# Fitting a minibinder to XisI

How can one small protein complement a surface that mixes exposed backbone, charged side chains and nonpolar patches? That is the problem posed by this site on the XisI protein of Leptolyngbya, here paired with a 67-residue minibinder.

Target sequence: MDATCQPNATLDLSPKKNDYRAIVIDVLNQFLHASKDEIETVPVFDTVHDRYQLLDLGWRGEDERVFLPIVHLDLINGKVWIQENRTDVDIARSLMQAGVERQDIVLGLHPPSFRQMGDYAIE

Starting binder: PIKRLPQSQHLTAEERKIVKKFYKENKGEMTYKIFEEIYEIAIQNGSTIAKETFLAIMREVFGVEPQ

A model of the two together, with the target as the first chain:
Amino acid sequence: MDATCQPNATLDLSPKKNDYRAIVIDVLNQFLHASKDEIETVPVFDTVHDRYQLLDLGWRGEDERVFLPIVHLDLINGKVWIQENRTDVDIARSLMQAGVERQDIVLGLHPPSFRQMGDYAIE
Amino acid sequence: PIKRLPQSQHLTAEERKIVKKFYKENKGEMTYKIFEEIYEIAIQNGSTIAKETFLAIMREVFGVEPQ
């Protein structure tokens, strides 16, 4: 066994920087209840660039086009950035309840000086 | 189904200034009553933010629940 070369790269000592991808997807999927409306909520998940968005998509009647990002989360440097929220859900709390650490959440829809007043990460 | 808010949970620069002023004046101790005072001032100053959107933002940023 080569104890100095760690071929078992799965050692828990590695900083496996909390991989929140599965959590973000799971939290966002909870918003995707069965659609009963003309308007569908559609996931757009880019696991390559870690961009996770929900869209309201459809037509209200024949006159109103709906194409609207209602939630957008990014994974940036091991942290979850809340970039858009048009819902009444406290998404930061939902993320923490699902296992994201408070210091790994950034309220990206607010500027840094505003984030300083709260208890989430500034960046 | 998750309720949609009338607007994004984004504040204007004017609204942020009012929140920051109250935060400093209260030495960081924010309460639901303070959020209502801020909201009333924001509306008096021409804000178009819906109350439910404003309170959702305050809840998420400061962690204070309505009573």

All structures and outcomes here come from computed models of the interface, not from measurement. Each mutant is made from and compared with the incumbent, the best design so far. Changes are always in the binder, and the residues they touch are the target's.

## 1. Tyr23 to Phe

Tyr23, in the binder's first helix, rests against target Met117. Does its hydroxyl matter?

Predicted binding is about the same, so the starting design stays. Phe keeps the Met117 contact, suggesting that the ring is sufficient.

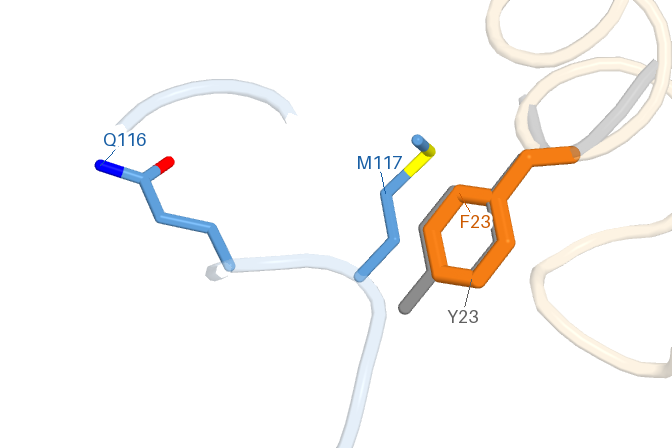
Tyr23 to Phe, with the old side chain gray, the new one orange, and target Gln116 and Met117 blue. Throughout, dashed lines are the polar contacts of just the one model drawn; the description keeps to bonds found in a majority of the models.

## 2. Arg4 to Lys, Leu11 to Ile, Glu60 to Gln

Arg4 pairs with target Asp56, hydrogen-bonds to Thr41 and touches Ile70. Leu11 meets Phe114, while Glu60 lies against Asp90 and Leu107 and bonds to the Ile91 and Ala92 backbone. Can close chemical relatives substitute?

The mutant is predicted to bind more weakly. Lys keeps the salt bridge but loses Thr41 and Ile70, Ile retains Phe114, and Gln drops the backbone bonds. Lost hydrogen bonds may contribute, though no change is isolated.

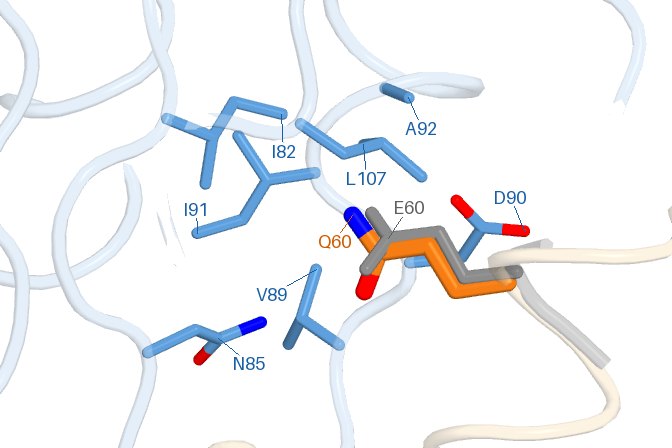
Glu60 to Gln near target Asp90, Ile91, Ala92 and Leu107.

## 3. Ser8 to Asn

Ser8, in the binder's opening loop, hydrogen-bonds to target Glu84 and touches Arg86. What does an amide do here?

It leaves predicted binding essentially level. Asn bonds to both residues, but an exposed hydrogen bond may merely replace one to water.

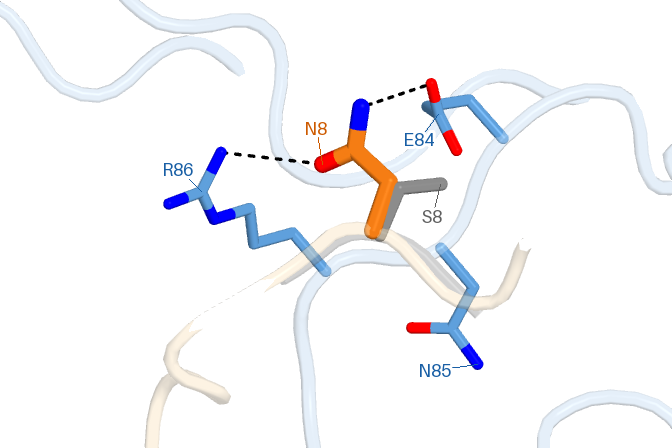
Ser8 to Asn beside target Glu84, Asn85 and Arg86.

## 4. Glu60 to Thr

Glu60, in the third helix, bonds to target backbone while lying near the acidic Asp90. How does a short, neutral residue compare?

This mutant is predicted to bind more tightly and becomes the incumbent. Thr gives up the backbone bonds but still touches Asp90 and Leu107. It probably relieves charge repulsion while fitting the space.

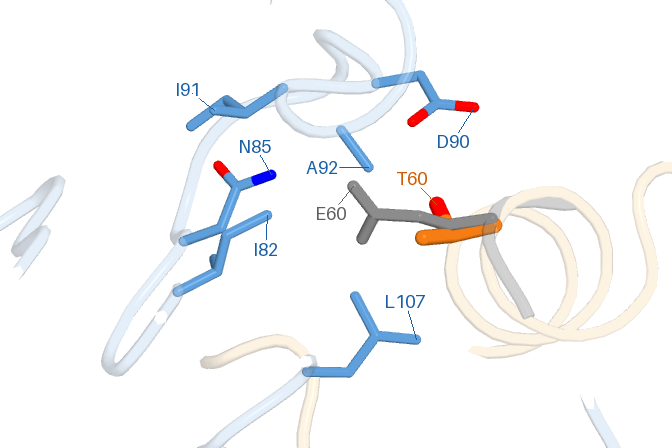
Glu60 to Thr near target Asp90, Ala92 and Leu107.

## 5. Gln9 to Tyr, Arg16 to Leu, Phe62 to Trp

Gln9 bonds to the backbone of target Asn85 and Thr87, Arg16 lies across Pro111 and Phe114, and Phe62 meets Met117. What follows from more nonpolar surface?

Weaker binding is predicted. Tyr adds contacts with Leu109 and His110, Leu keeps the old partners, and Trp reaches Phe114 and bonds to the Met117 backbone. Binder Lys20 loses Phe114, but the contacts offer no clear explanation.

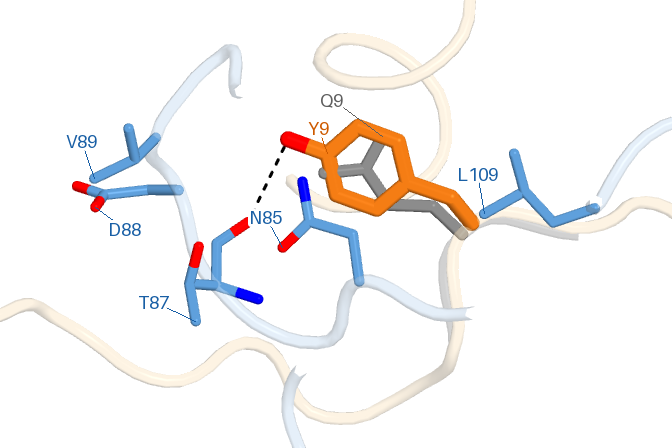
Gln9 to Tyr near target Asn85, Thr87 and Leu109.

## 6. Thr48 to Glu

Thr48 sits in a loop with no lasting target contact. Does a negative charge register?

The modelled affinity hardly moves. Glu also finds no partner, probably being too far from the interface.

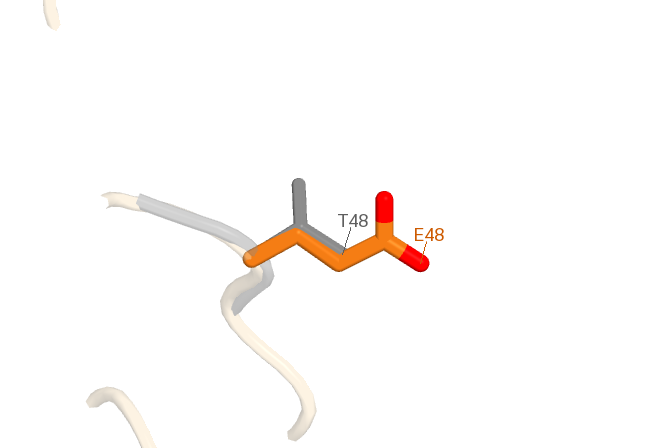
Thr48 to Glu, with no target residue near enough to draw.

## 7. Leu5 to Arg

Leu5 lies along target Arg86, Thr87 and Asp88, pairing its backbone with that of Arg86. How does a positive side chain fare?

The mutant is predicted to bind far more weakly. Arg keeps the backbone pairing and adds a bond to the Thr87 backbone, but stops packing against Arg86. Placing a charge near that arginine, where a nonpolar group sat, is plausibly costly.

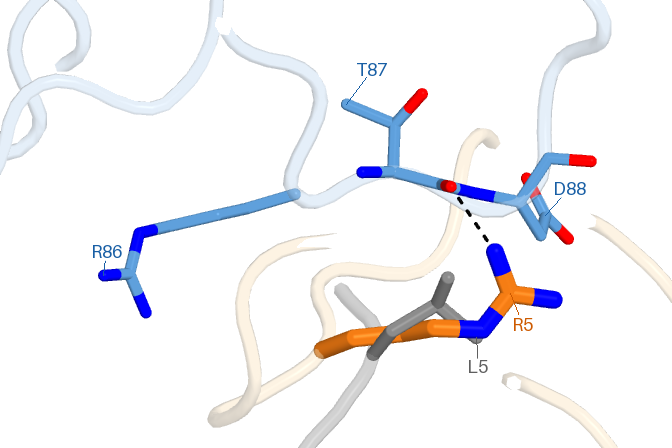
Leu5 to Arg beside target Arg86, Thr87 and Asp88.

## 8. Phe62 to Met

Phe62, in the third helix, leans on target Met117. Can a flexible chain replace the ring?

With Met, the design is predicted to bind more weakly. The Met117 contact persists, so the cause is uncertain; a rigid phenyl ring may fit better.

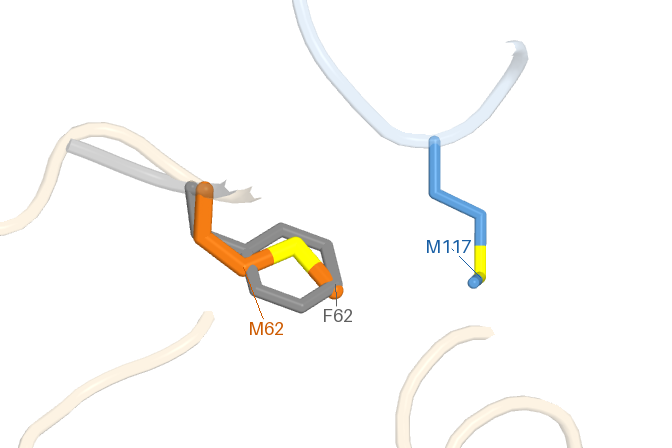
Phe62 to Met beside target Met117.

## 9. Leu5 to Asn

Leu5 covers the target loop from Arg86 to Asp88. What about a polar residue of similar size?

Predicted binding is again far weaker. Asn keeps the backbone pairing but lies against Thr87 alone. Together with the Arg mutant, this suggests a need for nonpolar bulk.

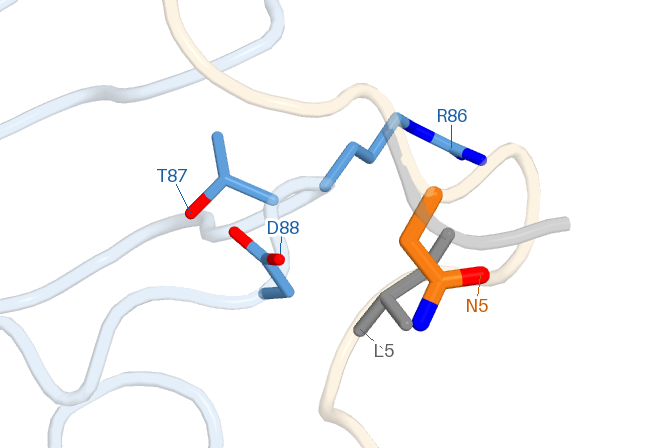
Leu5 to Asn beside target Arg86, Thr87 and Asp88.

## 10. Gly63 to Trp

Gly63, just past the third helix, only grazes target Arg93. What does a large ring do?

Predicted affinity is little changed, and Gly stays. Trp reaches Arg93, Met96, Arg102 and Tyr120, hydrogen-bonding to the last. These contacts do not explain the flat result.

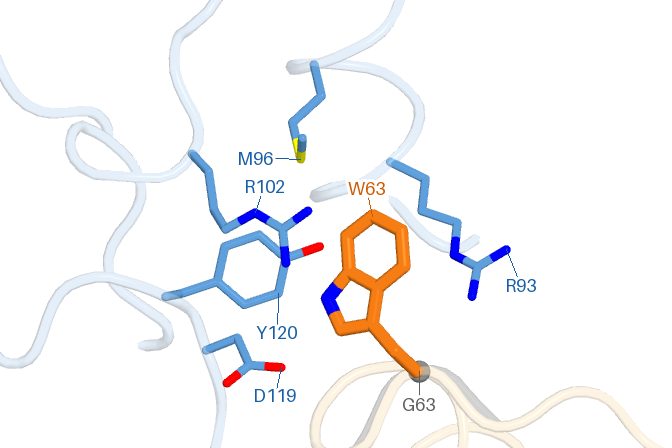
Gly63 to Trp among target Arg93, Met96, Arg102 and Tyr120.

## 11. Gln7 to Gly, His10 to Ser, Tyr23 to Phe

Loop residues Gln7 and His10 brush target Arg86 and Leu109, respectively, and Tyr23 rests on Met117. What happens when all three shrink?

Tighter binding is predicted, and all three changes join Thr60 in the new incumbent. Gly and Ser make only glancing contacts, Phe keeps Met117, and binder Leu5 no longer packs against Arg86. The contacts leave the gain unexplained. Since Phe23 alone is neutral in the starting design, the loop changes may help, perhaps by easing strain.

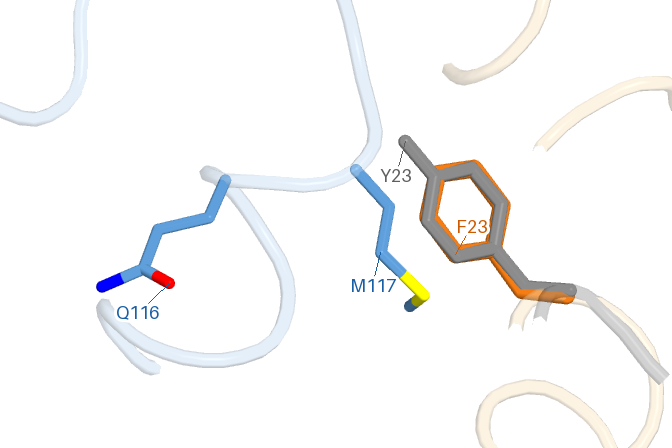
Tyr23 to Phe beside target Gln116 and Met117.

## 12. Arg16 to Tyr, Glu40 to Asp, Thr60 to Gln

Arg16, in the first helix, touches target Pro111 and Phe114. Thr60 meets Asp90 and Leu107, and Glu40 has no regular partner. How does this combination compare?

It is predicted to bind more weakly. Tyr adds a hydrogen bond to His110 and Asp stays unengaged, while Gln loses Leu107. Target Phe114 also trades binder Leu11 for Phe62. Either lost contact could contribute.

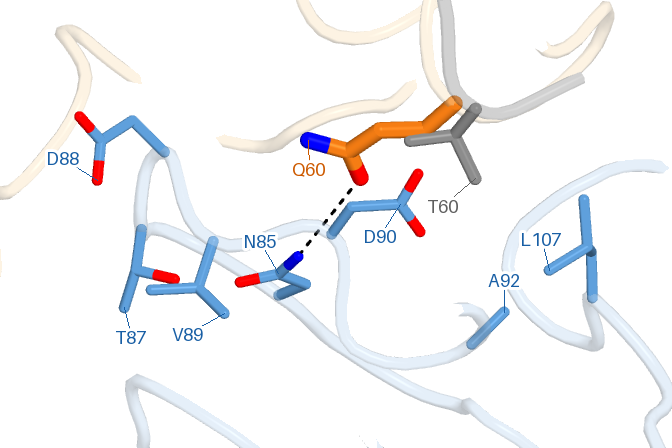
Thr60 to Gln near target Asp90, Ala92 and Leu107.

## 13. Arg16 to Tyr, Gln44 to Glu, Glu52 to Pro

Arg16 spans target Pro111 and Phe114, whereas Gln44 and Glu52, in the second and third helices, lack stable target contacts. What does Tyr16 do in this company?

The prediction is for weaker binding. Tyr again bonds to His110, binder Leu11 again leaves Phe114, and the other new residues stay off the target. Tyr may disturb this patch, but proline could also distort its helix.

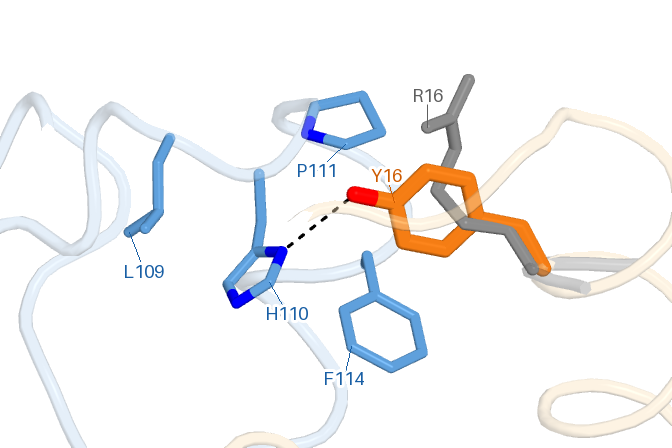
Arg16 to Tyr near target His110, Pro111 and Phe114.

## 14. Leu11 to Glu, Phe23 to Met, Glu65 to Asp

Leu11 touches target Phe114, Phe23 touches Met117, and Glu65 forms a salt bridge with Arg93. Can the replacements fill these roles?

This mutant is predicted to bind much more weakly. Met keeps its partner, but Glu11 leaves Phe114 and Asp65 loses the bridge. A carboxylate probably suits the aromatic patch poorly, and Asp may be too short; their shares are unknown.

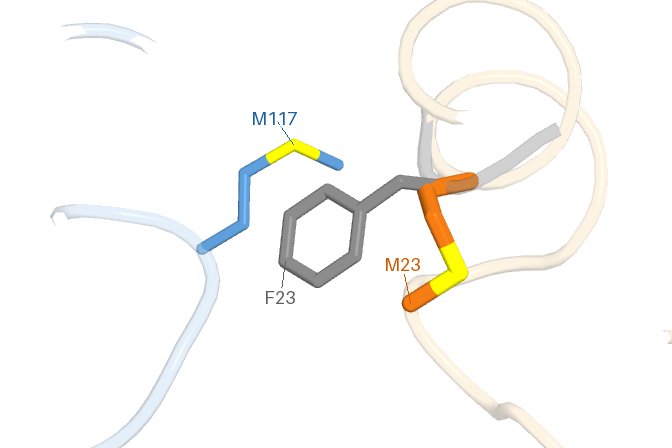
Phe23 to Met beside target Met117.

## 15. Thr60 to Gln

Thr60 sits against target Asp90 and Leu107. Is a longer neutral residue equivalent?

On its own, Gln weakens predicted binding. It keeps Asp90 but loses Leu107 here, suggesting that shape matters as well as charge.

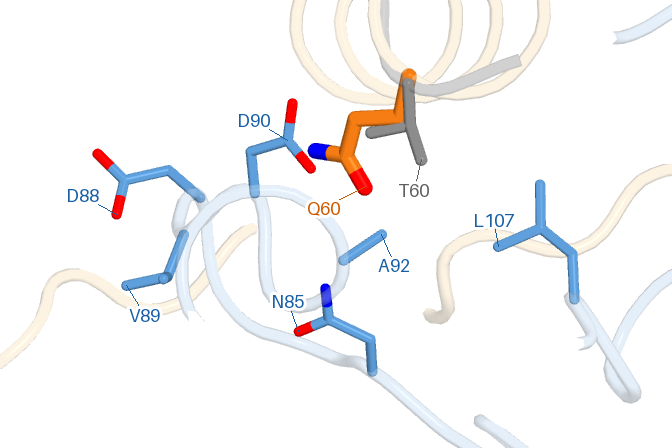
Thr60 to Gln near target Asp90, Ala92 and Leu107.

## 16. Thr60 to Glu

Thr60 contacts target Asp90 and Leu107 without bonding to the nearby backbone. How does the original residue fare in this incumbent?

The reversion is predicted to bind more weakly. Glu regains its bonds to Ile91 and Ala92, but repulsion from Asp90 likely outweighs them.

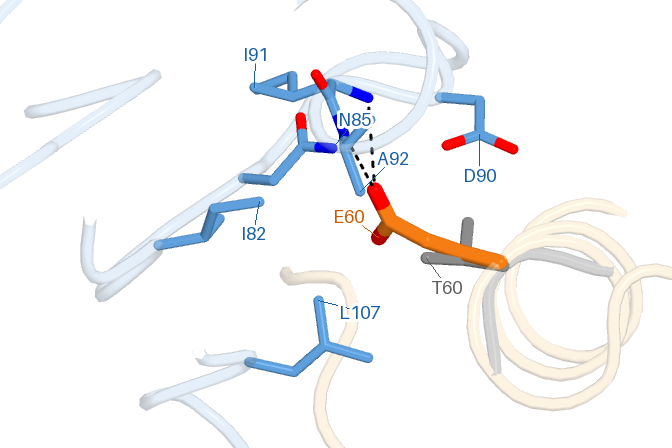
Thr60 to Glu near target Asp90, Ile91, Ala92 and Leu107.

## 17. Ile2 to Glu, Arg4 to Glu, Glu65 to Leu

Ile2 nestles among target Phe31, Thr87 and Val89, Arg4 engages Thr41 and Asp56, and Glu65 pairs with Arg93. What does redistributing charge do?

Far weaker binding is predicted. All three positions lose their partners, and binder Lys3 and Leu5 lose their backbone pairing with the target. Acids facing a nonpolar patch and Asp56 probably dislodge the opening loop, though the changes cannot be separated.

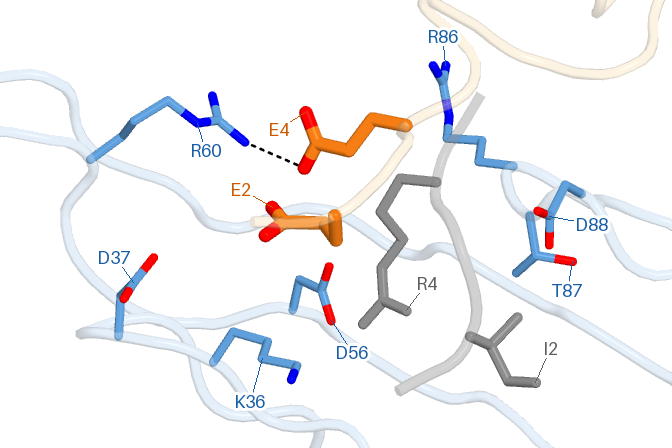
Arg4 to Glu and Ile2 to Glu, with target Asp56, Arg86, Thr87 and Asp88.

## What XisI wants from a binder

The best design is mutant 11, which carries Gln7 to Gly, His10 to Ser, Tyr23 to Phe and Glu60 to Thr. It is predicted to bind far more tightly than the start, with a confidently modelled interface.

Final binder: PIKRLPGSQSLTAEERKIVKKFFKENKGEMTYKIFEEIYEIAIQNGSTIAKETFLAIMRTVFGVEPQ

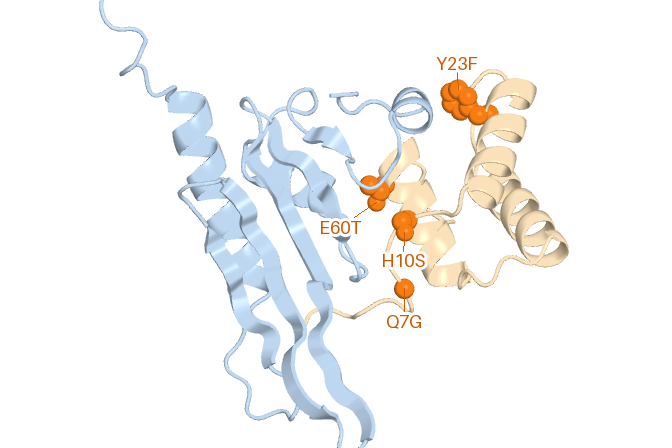
The final complex, with the target pale blue, the binder pale orange and side chains that differ from the start as orange spheres.

The predictions favor an opening loop whose backbone pairs with target Asn85, Arg86 and Asp88. Nonpolar Leu5 has the clearest support there. Combined changes also argue for keeping Ile2 against target Phe31 and Val89, Arg4 against Asp56, and, at the binder's other end, Glu65 against Arg93.

Around target Phe114 and Met117, they favor packing by binder Leu11, Arg16, Val19, Lys20 and Val61, with Phe at position 62 and either Phe or Tyr at 23. Beside target Asp90, position 60 does best with short, neutral Thr.

The predictions disfavor polar or charged residues at position 5, Glu or Gln at 60, Met at 62, and probably acids at 2, 4 and 11. Added contacts alone, as at positions 8 and 63, need not tighten predicted binding.